# Binding a basic surface on a gamma-glutamyl-gamma-aminobutyrate hydrolase family protein

The surface covered by this 65-residue minibinder is made mostly of loops and is rich in arginine. It belongs to a gamma-glutamyl-gamma-aminobutyrate hydrolase family protein from Chloroflexota. All structures and binding effects described here come from computation rather than measurement.

Target sequence: MREGPLVAVPHWRAPTWERTKFYYDALEAGGARYLVVEGDELPDNVRGLLLTGGVDVDPRLYGETRGPLTDRPNRKRDAEELQLLRPALERDLPVLCICRGHELLNVALGGRLLQHIESNAHRWQEDGTSNWHDVAVDGSSHLSGVYGEGRTLRVNSRHHQGVTEESLAPSLRATARSSDGFVEAMESTDRRWVMGIQWHPERPEMHPDSLALFRAFGQVCE

Starting binder: MTLIEKVKSLDKEELKSMTAKEWKAKLNALLDEYDDDPYVDIVVEIAHDSDTAKEFLEAIEKKFS

Structure prediction before any mutation:
């Protein structure tokens, strides 16, 4: 029986098992195996990288002072994940970056973030559950290959920072947008398969439709 | 007083009565006072991974019991 490709998943040392389990289950449902990385060294034998959600990215990484509504960043985590991301990109491995990972990918490639989205449309609700909004999928992308060109997807949303067209890194292209102008998905223009997703496709509330994304990711990691 | 001692000393019923925005803001302000504590980054991550104050307090207790 053929084993699935091994995907590196950096995970900061303290998260609750329940939240990290969503990422691991989604990877396995997509046909991959995972290796939790607890430092800044990307193993030679991995065939992909998944960056997960998490705390706000440090604005100093994109030349800004921390605003009053930016949560305290985890600077060590930022540094470790950038050190994993760099060799993954150099090796042209498939990379999937979710929520915080989407934001960190943009920053790593020279983009910026809007530190706080004034609208409540993107952040979690008062009771801690996800908010929901539509995103429009652009044609001719890896994402549209999964979901279909010109589709509108209903997605969960749990973020208060975002990527705009203006803040998007030069080597990234927006592949899904919210109606209020945020880049909800993006893809590398110069790598084989590098994707950022601002929503949380790993969470069970997005199943089964989101599992197609993880199957596509698992296949490209082969 | 360590960060963990401070967090465990918080009024649990007050925190549970707050919205997620409110208790996370209160916690972030507290964490800024403990920037040099060896567990500050761990508590930040636990808070982010928690949807409610109840979940946060339970995770702190489980991790640091």
């Amino acid at each position: 029986m053929r084993e699935g490709p091994l995907v590196a998943v950096p995970h900061w040392r303290a998260p609750t098992w329940e939240r990290t389990k969503f990422y691991y289950d989604a990877l396995e449902a997509g046909g991959a195996r995972y290796l939790v990385v607890e430092g800044d060294e990307l193993p030679d034998n991995v065939r992909g990288l998944l960056l997960t959600g998490g705390v706000d990215v440090d604005p100093r990484l994109y030349g800004e002072t921390r605003g009053p509504l930016t949560d305290r960043p985890n600077r060590k985590r930022d540094a470790e994940e950038l050190q994993l991301l760099r060799p993954a990109l150099e090796r042209d491995l498939p990379v999937l970056c979710i929520c915080r990972g989407h934001e960190l990918l943009n920053v790593a490639l020279g983009g910026r973030l809007l530190q706080h989205i004034e609208s409540n449309a993107h952040r979690w609700q008062e009771d801690g559950t996800s908010n929901w909004h539509d995103v429009a999928v652009d044609g001719s992308s890896h994402l549209s290959g999964v979901y279909g060109e010109g589709r509108t997807l209903r997605v969960n949303s749990r973020h208060h920072q975002g990527v705009t067209e203006e803040s998007l890194a030069p080597s990234l292209r927006a592949t899904a947008r919210s109606s209020d102008g945020f880049v909800e998905a993006m893809e590398s223009t110069d790598r084989r398969w590098v994707m950022g997703i601002q929503w949380h496709p790993e969470r069970p509330e997005m199943h089964p439709d989101s599992l197609a994304l993880f199957r596509a990711f698992g296949q490209v990691c082969e | 007083m360590t960060l963990i001692e401070k967090v465990k000393s918080l009024d649990k019923e007050e925190l549970k009565s707050m919205t997620a925005k409110e208790w996370k803001a209160k916690l972030n302000a507290l964490l800024d006072e403990y920037d040099d504590d060896p567990y500050v980054d761990i508590v930040v991550e636990i808070a982010h991974d928690s949807d409610t104050a109840k979940e946060f307090l339970e995770a702190i207790e489980k991790k640091f019991s």

Binder helix 4 lies across target G54, V55 and the stretch from R72 to R77. Helix 3 meets target R66 and D71, while the loop after helix 4 reaches target R19 and R158. Each mutant is made from the running best, initially the starting binder, and replaces it only by outranking it.

## Helix 4 and the rim of the site

E45Y replaces a helix 4 glutamate that rests against target W12, hydrogen-bonds to N74 and forms a salt bridge with R77. The mutation is predicted to be harmful. The mutant cannot be placed reliably on the target, plausibly because a bulky, neutral ring cannot reproduce the carboxylate's polar interactions.

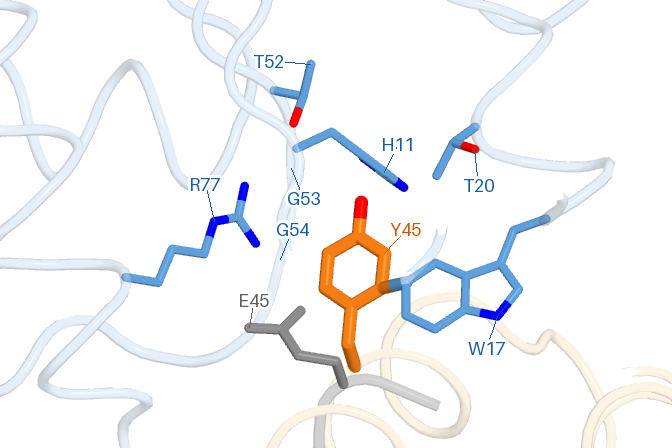
E45Y near target W17, G54 and R77, with the old side chain in gray, the new one in orange and target residues in blue. Throughout, dashed lines are the polar contacts of just the one model drawn; only those that persist from model to model count as bonds in the text.

I46V shortens the next binder residue, which touches target A14. The change is predicted to be neutral, and isoleucine stays. Valine leans on target P15 instead, suggesting that either branched side chain can supply this small nonpolar contact.

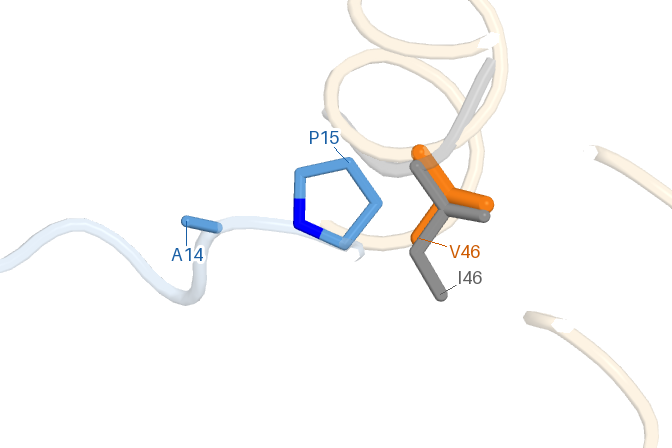
I46V beside target A14 and P15.

In the loop before helix 3, T19R exchanges a threonine lying against target E126 for arginine. The prediction is essentially unchanged, so threonine is retained. Despite the nearby negative charge, the arginine finds no lasting partner.

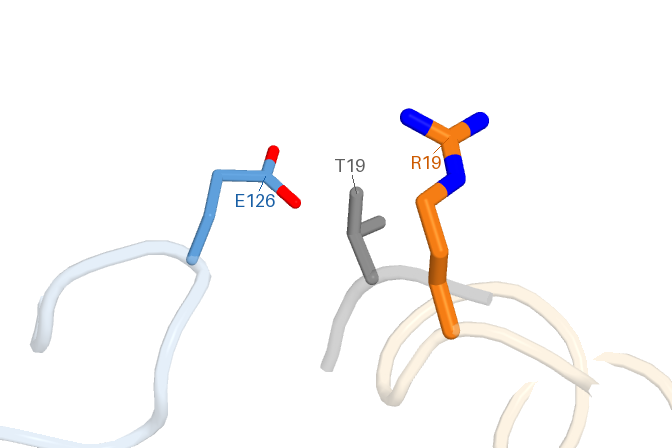
T19R with target E126.

H48N alters a helix 4 histidine that covers target G54 and V55 and hydrogen-bonds to the G54 backbone. This mutant comes out behind in the prediction and has no well-defined binding mode. Asparagine can form hydrogen bonds, but probably lacks the reach and flat packing surface of the ring.

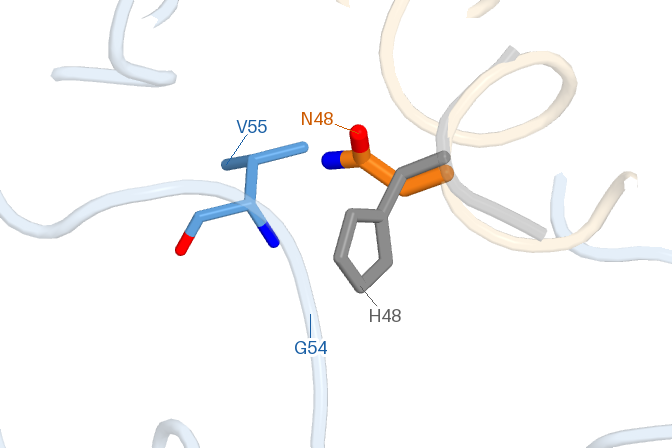
H48N superimposed on the earlier design's pose, with target G54 and V55.

D41L puts leucine in place of a helix 4 aspartate that pairs with target R72 and contacts N74. Binding is predicted to weaken. No dependable arrangement emerges, and the likely cost is the salt bridge, which a hydrocarbon side chain cannot make.

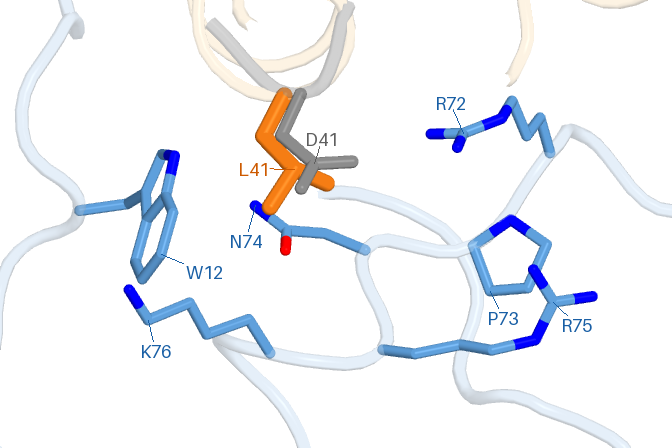
D41L overlaid on the earlier design's pose, near target W12, R72 and N74.

## Around the target's arginines

D51Y changes a binder loop aspartate that forms salt bridges with target R19 and R158 and touches G128. The modelled interface improves, and this mutant becomes the running best. Tyrosine lies against target G128 and R158 and hydrogen-bonds to the latter. Elsewhere, binder N28 gains a hydrogen bond to the target R72 backbone, while binder E55 loses its salt bridge to R19. The ring's broad contact may outweigh the lost charge pairs.

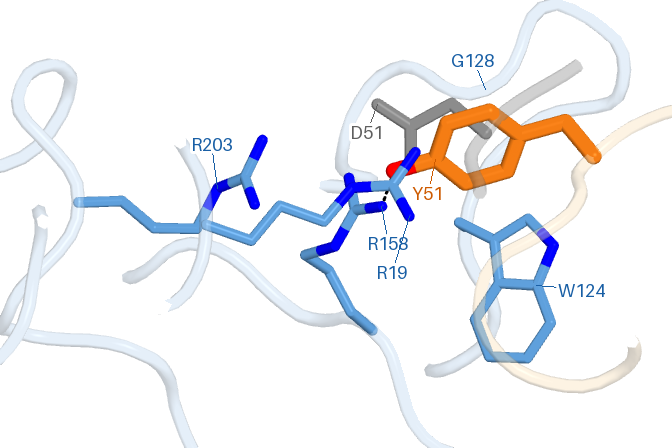
D51Y among target R19, G128, R158 and R203.

D49K reverses the charge of a helix 4 residue that engages target R19 through a salt bridge and a backbone hydrogen bond. It is predicted to be deleterious, leaving the binder's position uncertain. Repulsion between the lysine and that arginine is a reasonable explanation.

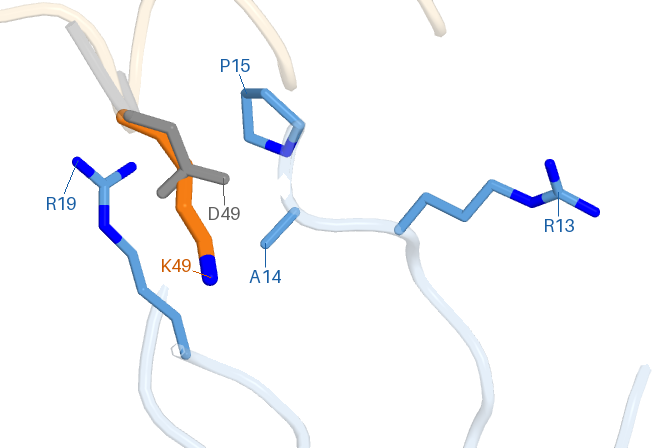
D49K placed on the earlier design's pose, with target R13, P15 and R19.

K24E makes the opposite reversal on helix 3, where the lysine only grazes target W124. The mutant falls far behind in the prediction, with no settled placement. So faint a contact does not explain so large an effect.

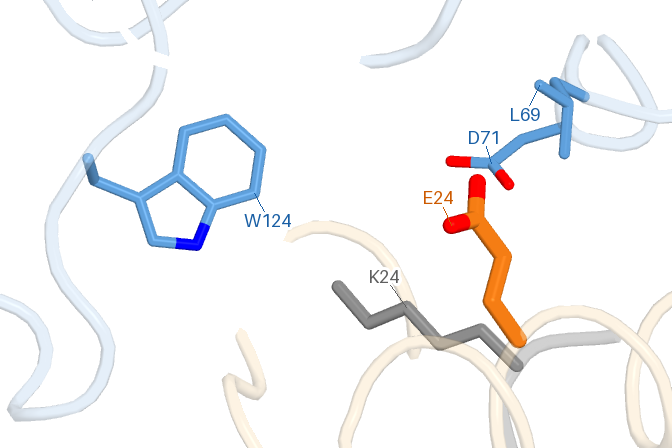
K24E superimposed on the earlier design's pose, near target L69, D71 and W124.

L31A trims a helix 3 leucine that presses against target R72. The mutation is predicted to be beneficial and is carried forward with D51Y. Alanine scarcely reaches R72, and the binder shifts: its A20 forms a backbone-to-backbone hydrogen bond with target E126, and its K24 settles against W124, though close to the like-charged R158. Binder N28 and Y51 lose hydrogen bonds to target D71 and R158, respectively, and binder V44 leaves R72. Removing bulk seems to allow a better overall seating.

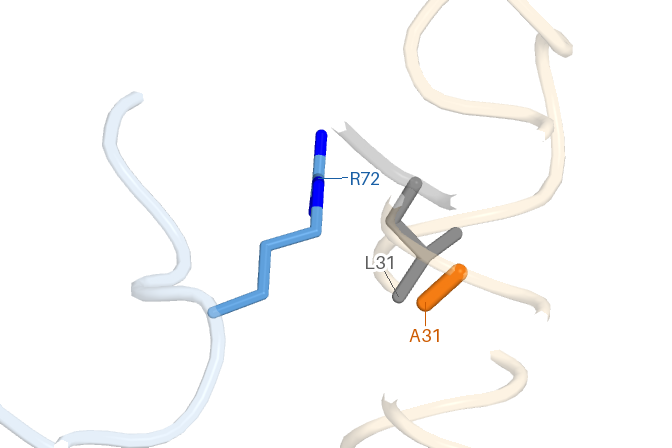
L31A next to target R72.

## The helical face and its margins

H48E substitutes an acid for the histidine that bonds to the target G54 backbone and now contacts W124 as well as G54 and V55. The modelled interface deteriorates sharply, and no convincing complex forms. Taken with H48N, this suggests that the site needs the ring's combination of shape and hydrogen bonding.

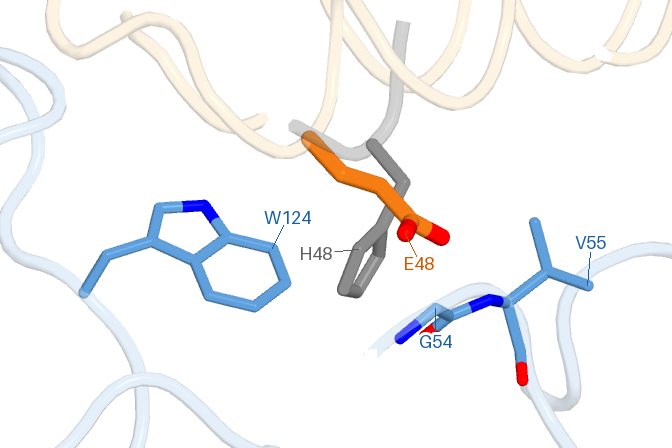
H48E with target G54, V55 and W124.

I42V removes a methyl group from a helix 4 residue currently touching target R13. It is predicted to be harmless, but brings no gain and is not kept. Valine makes no persistent contact, and binder H48 parts from target W124, so neither interaction appears decisive.

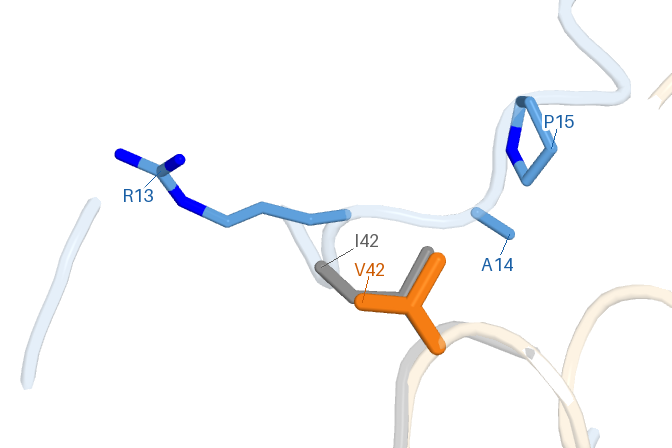
I42V beside target R13, A14 and P15.

A31D introduces aspartate where the binder's alanine just brushes target R72. This mutant is predicted to bind much more weakly. Aspartate meets R72 without forming a salt bridge, and the binder moves. Its V44 regains R72 and its D49 pairs with target R19, but A20 loses the backbone bond to target E126 and K24 leaves W124. The larger side chain apparently undoes the seating that alanine permits.

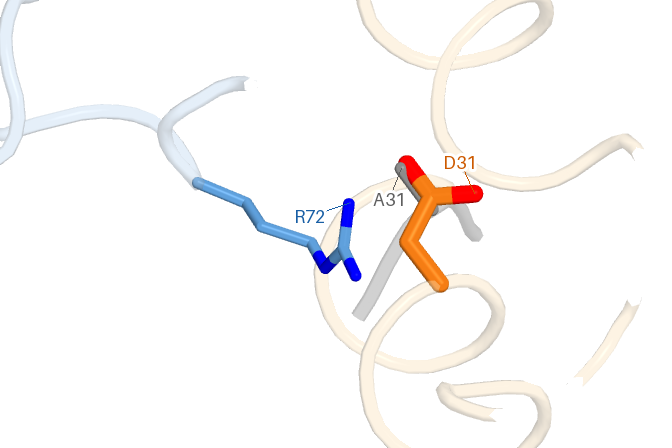
A31D and target R72.

E61D shortens a helix 5 glutamate that has no regular partner on the target. The mutant comes out level in the prediction and is set aside. Aspartate is equally unengaged, as expected for a conservative change away from the interface.

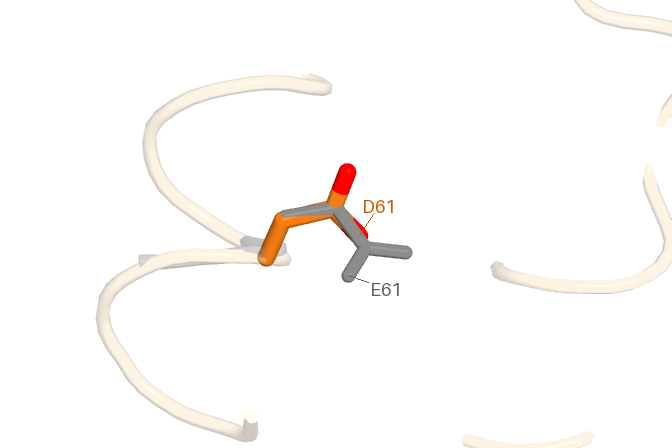
E61D, with no target residue close enough to be drawn.

V40Y enlarges a helix 4 valine that sits against target R72. The mutation is predicted to be very harmful. The binder has no reliable orientation, perhaps because tyrosine crowds an arginine that also pairs with binder D35 and D41.

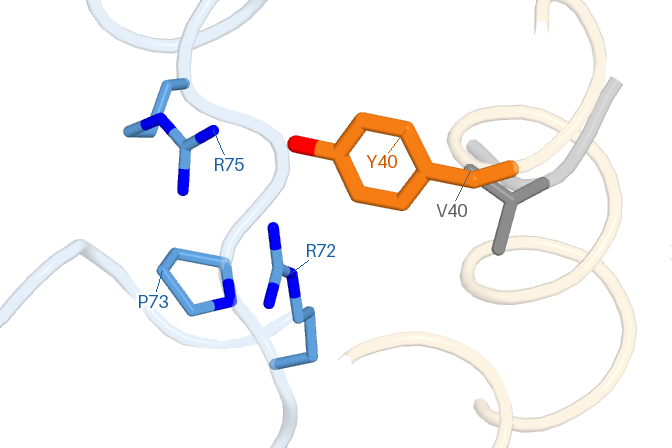
V40Y near target R72, P73 and R75.

## Along the target's loops

K21H replaces a helix 3 lysine that makes no sustained contact with the target. The mutant comes out far ahead in the prediction, and K21H joins the running best. Histidine rests against target R123 and hydrogen-bonds to the W124 backbone. Binder T19 regains contact with target E126, although Y51 stops packing against target R203. A compact, largely neutral ring probably suits this arginine-bearing loop better than a flexible cation does.

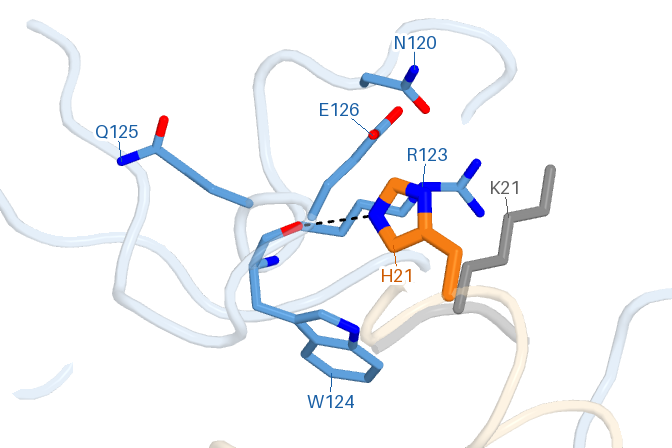
K21H alongside target R123, W124 and E126.

Y51K exchanges the binder tyrosine, which now contacts target R19, G128, T129 and R158 and hydrogen-bonds to R203, for lysine. Weaker binding is predicted. Lysine keeps only G128 and T129, and binder K24 is no longer close to R158. A positive chain seems a poor match for arginines that can lie against an aromatic ring.

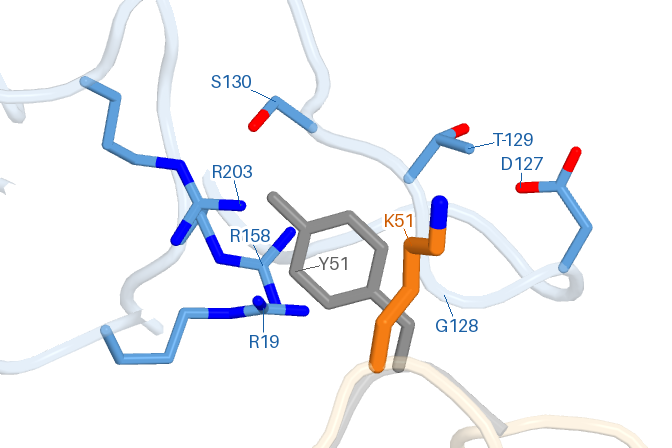
Y51K among target R19, G128, T129, R158 and R203.

A31R places arginine at the binder alanine that skims target R72. It is predicted to be strongly deleterious. The new residue lies against R72 and makes backbone hydrogen bonds involving R72 and P73, but brings like charges together. Despite some gains elsewhere, binder H21 loses its bond to target W124, D32 its salt bridge to R66, and D35 its backbone bond to R72. Since leucine, aspartate and arginine all trail alanine, size is the likeliest common cause.

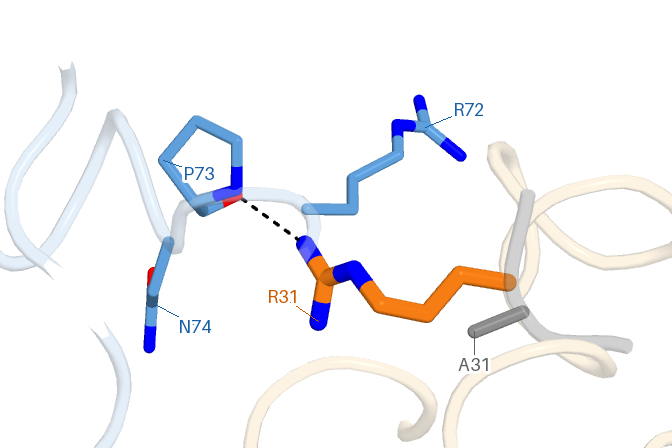
A31R with target R72, P73 and N74.

E45T substitutes threonine for the binder glutamate, which now touches target V55 while still bonding to N74 and R77. The modelled interface deteriorates greatly. Threonine contacts only target P15 and V55, and the binder shifts. Its N28 and H48 gain bonds to target R72 and D71, but T19 and A20 lose interactions with E126, and H21 with R123. As with E45Y, the result suggests that a long acidic side chain anchors helix 4.

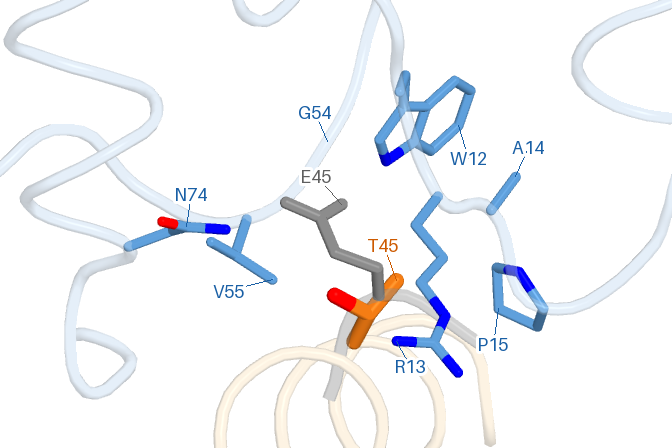
E45T near target W12, P15, V55 and N74.

## The interface as a whole

The best design overall is K21H/L31A/D51Y, which is predicted to bind much more tightly than the starting binder and has a confidently modelled interface.

Final binder: MTLIEKVKSLDKEELKSMTAHEWKAKLNALADEYDDDPYVDIVVEIAHDSYTAKEFLEAIEKKFS

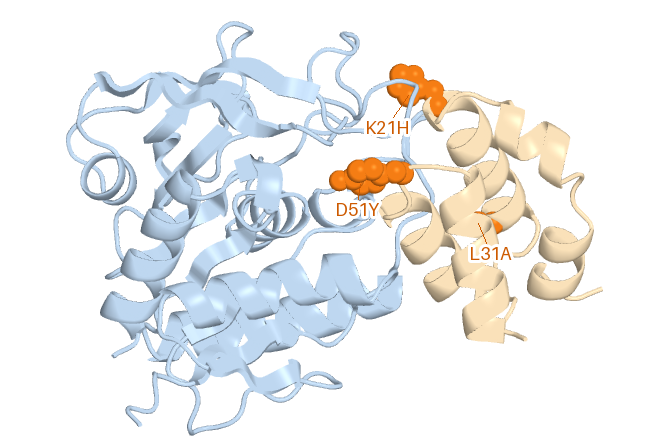
The final complex, with the target in pale blue, the binder in pale orange and the K21H/L31A/D51Y side chains as orange spheres.

The predictions favor acids along binder helix 4: D41 for target R72, E45 for N74 and R77, and D49 near R19 and R203. They also favor rings against the target's loops, with histidines at binder positions 21 and 48 bonding to the backbones of W124 and G54, and tyrosine at 51 lying among arginines. Beside target R72, they prefer compact side chains, alanine at binder position 31 and valine at 40. Lysine is strongly preferred to glutamate at 24, for unclear reasons, whereas positions 19, 42, 46 and 61 tolerate the substitutions tried.

The changes to avoid, by these predictions, are added bulk near target R72, positive charge at binder positions 49 and 51, and loss of the helix 4 acids or histidine. Negative charge is not favored everywhere on this basic surface: it appears useful where a carboxylate can reach an arginine without disturbing the rest of the interface.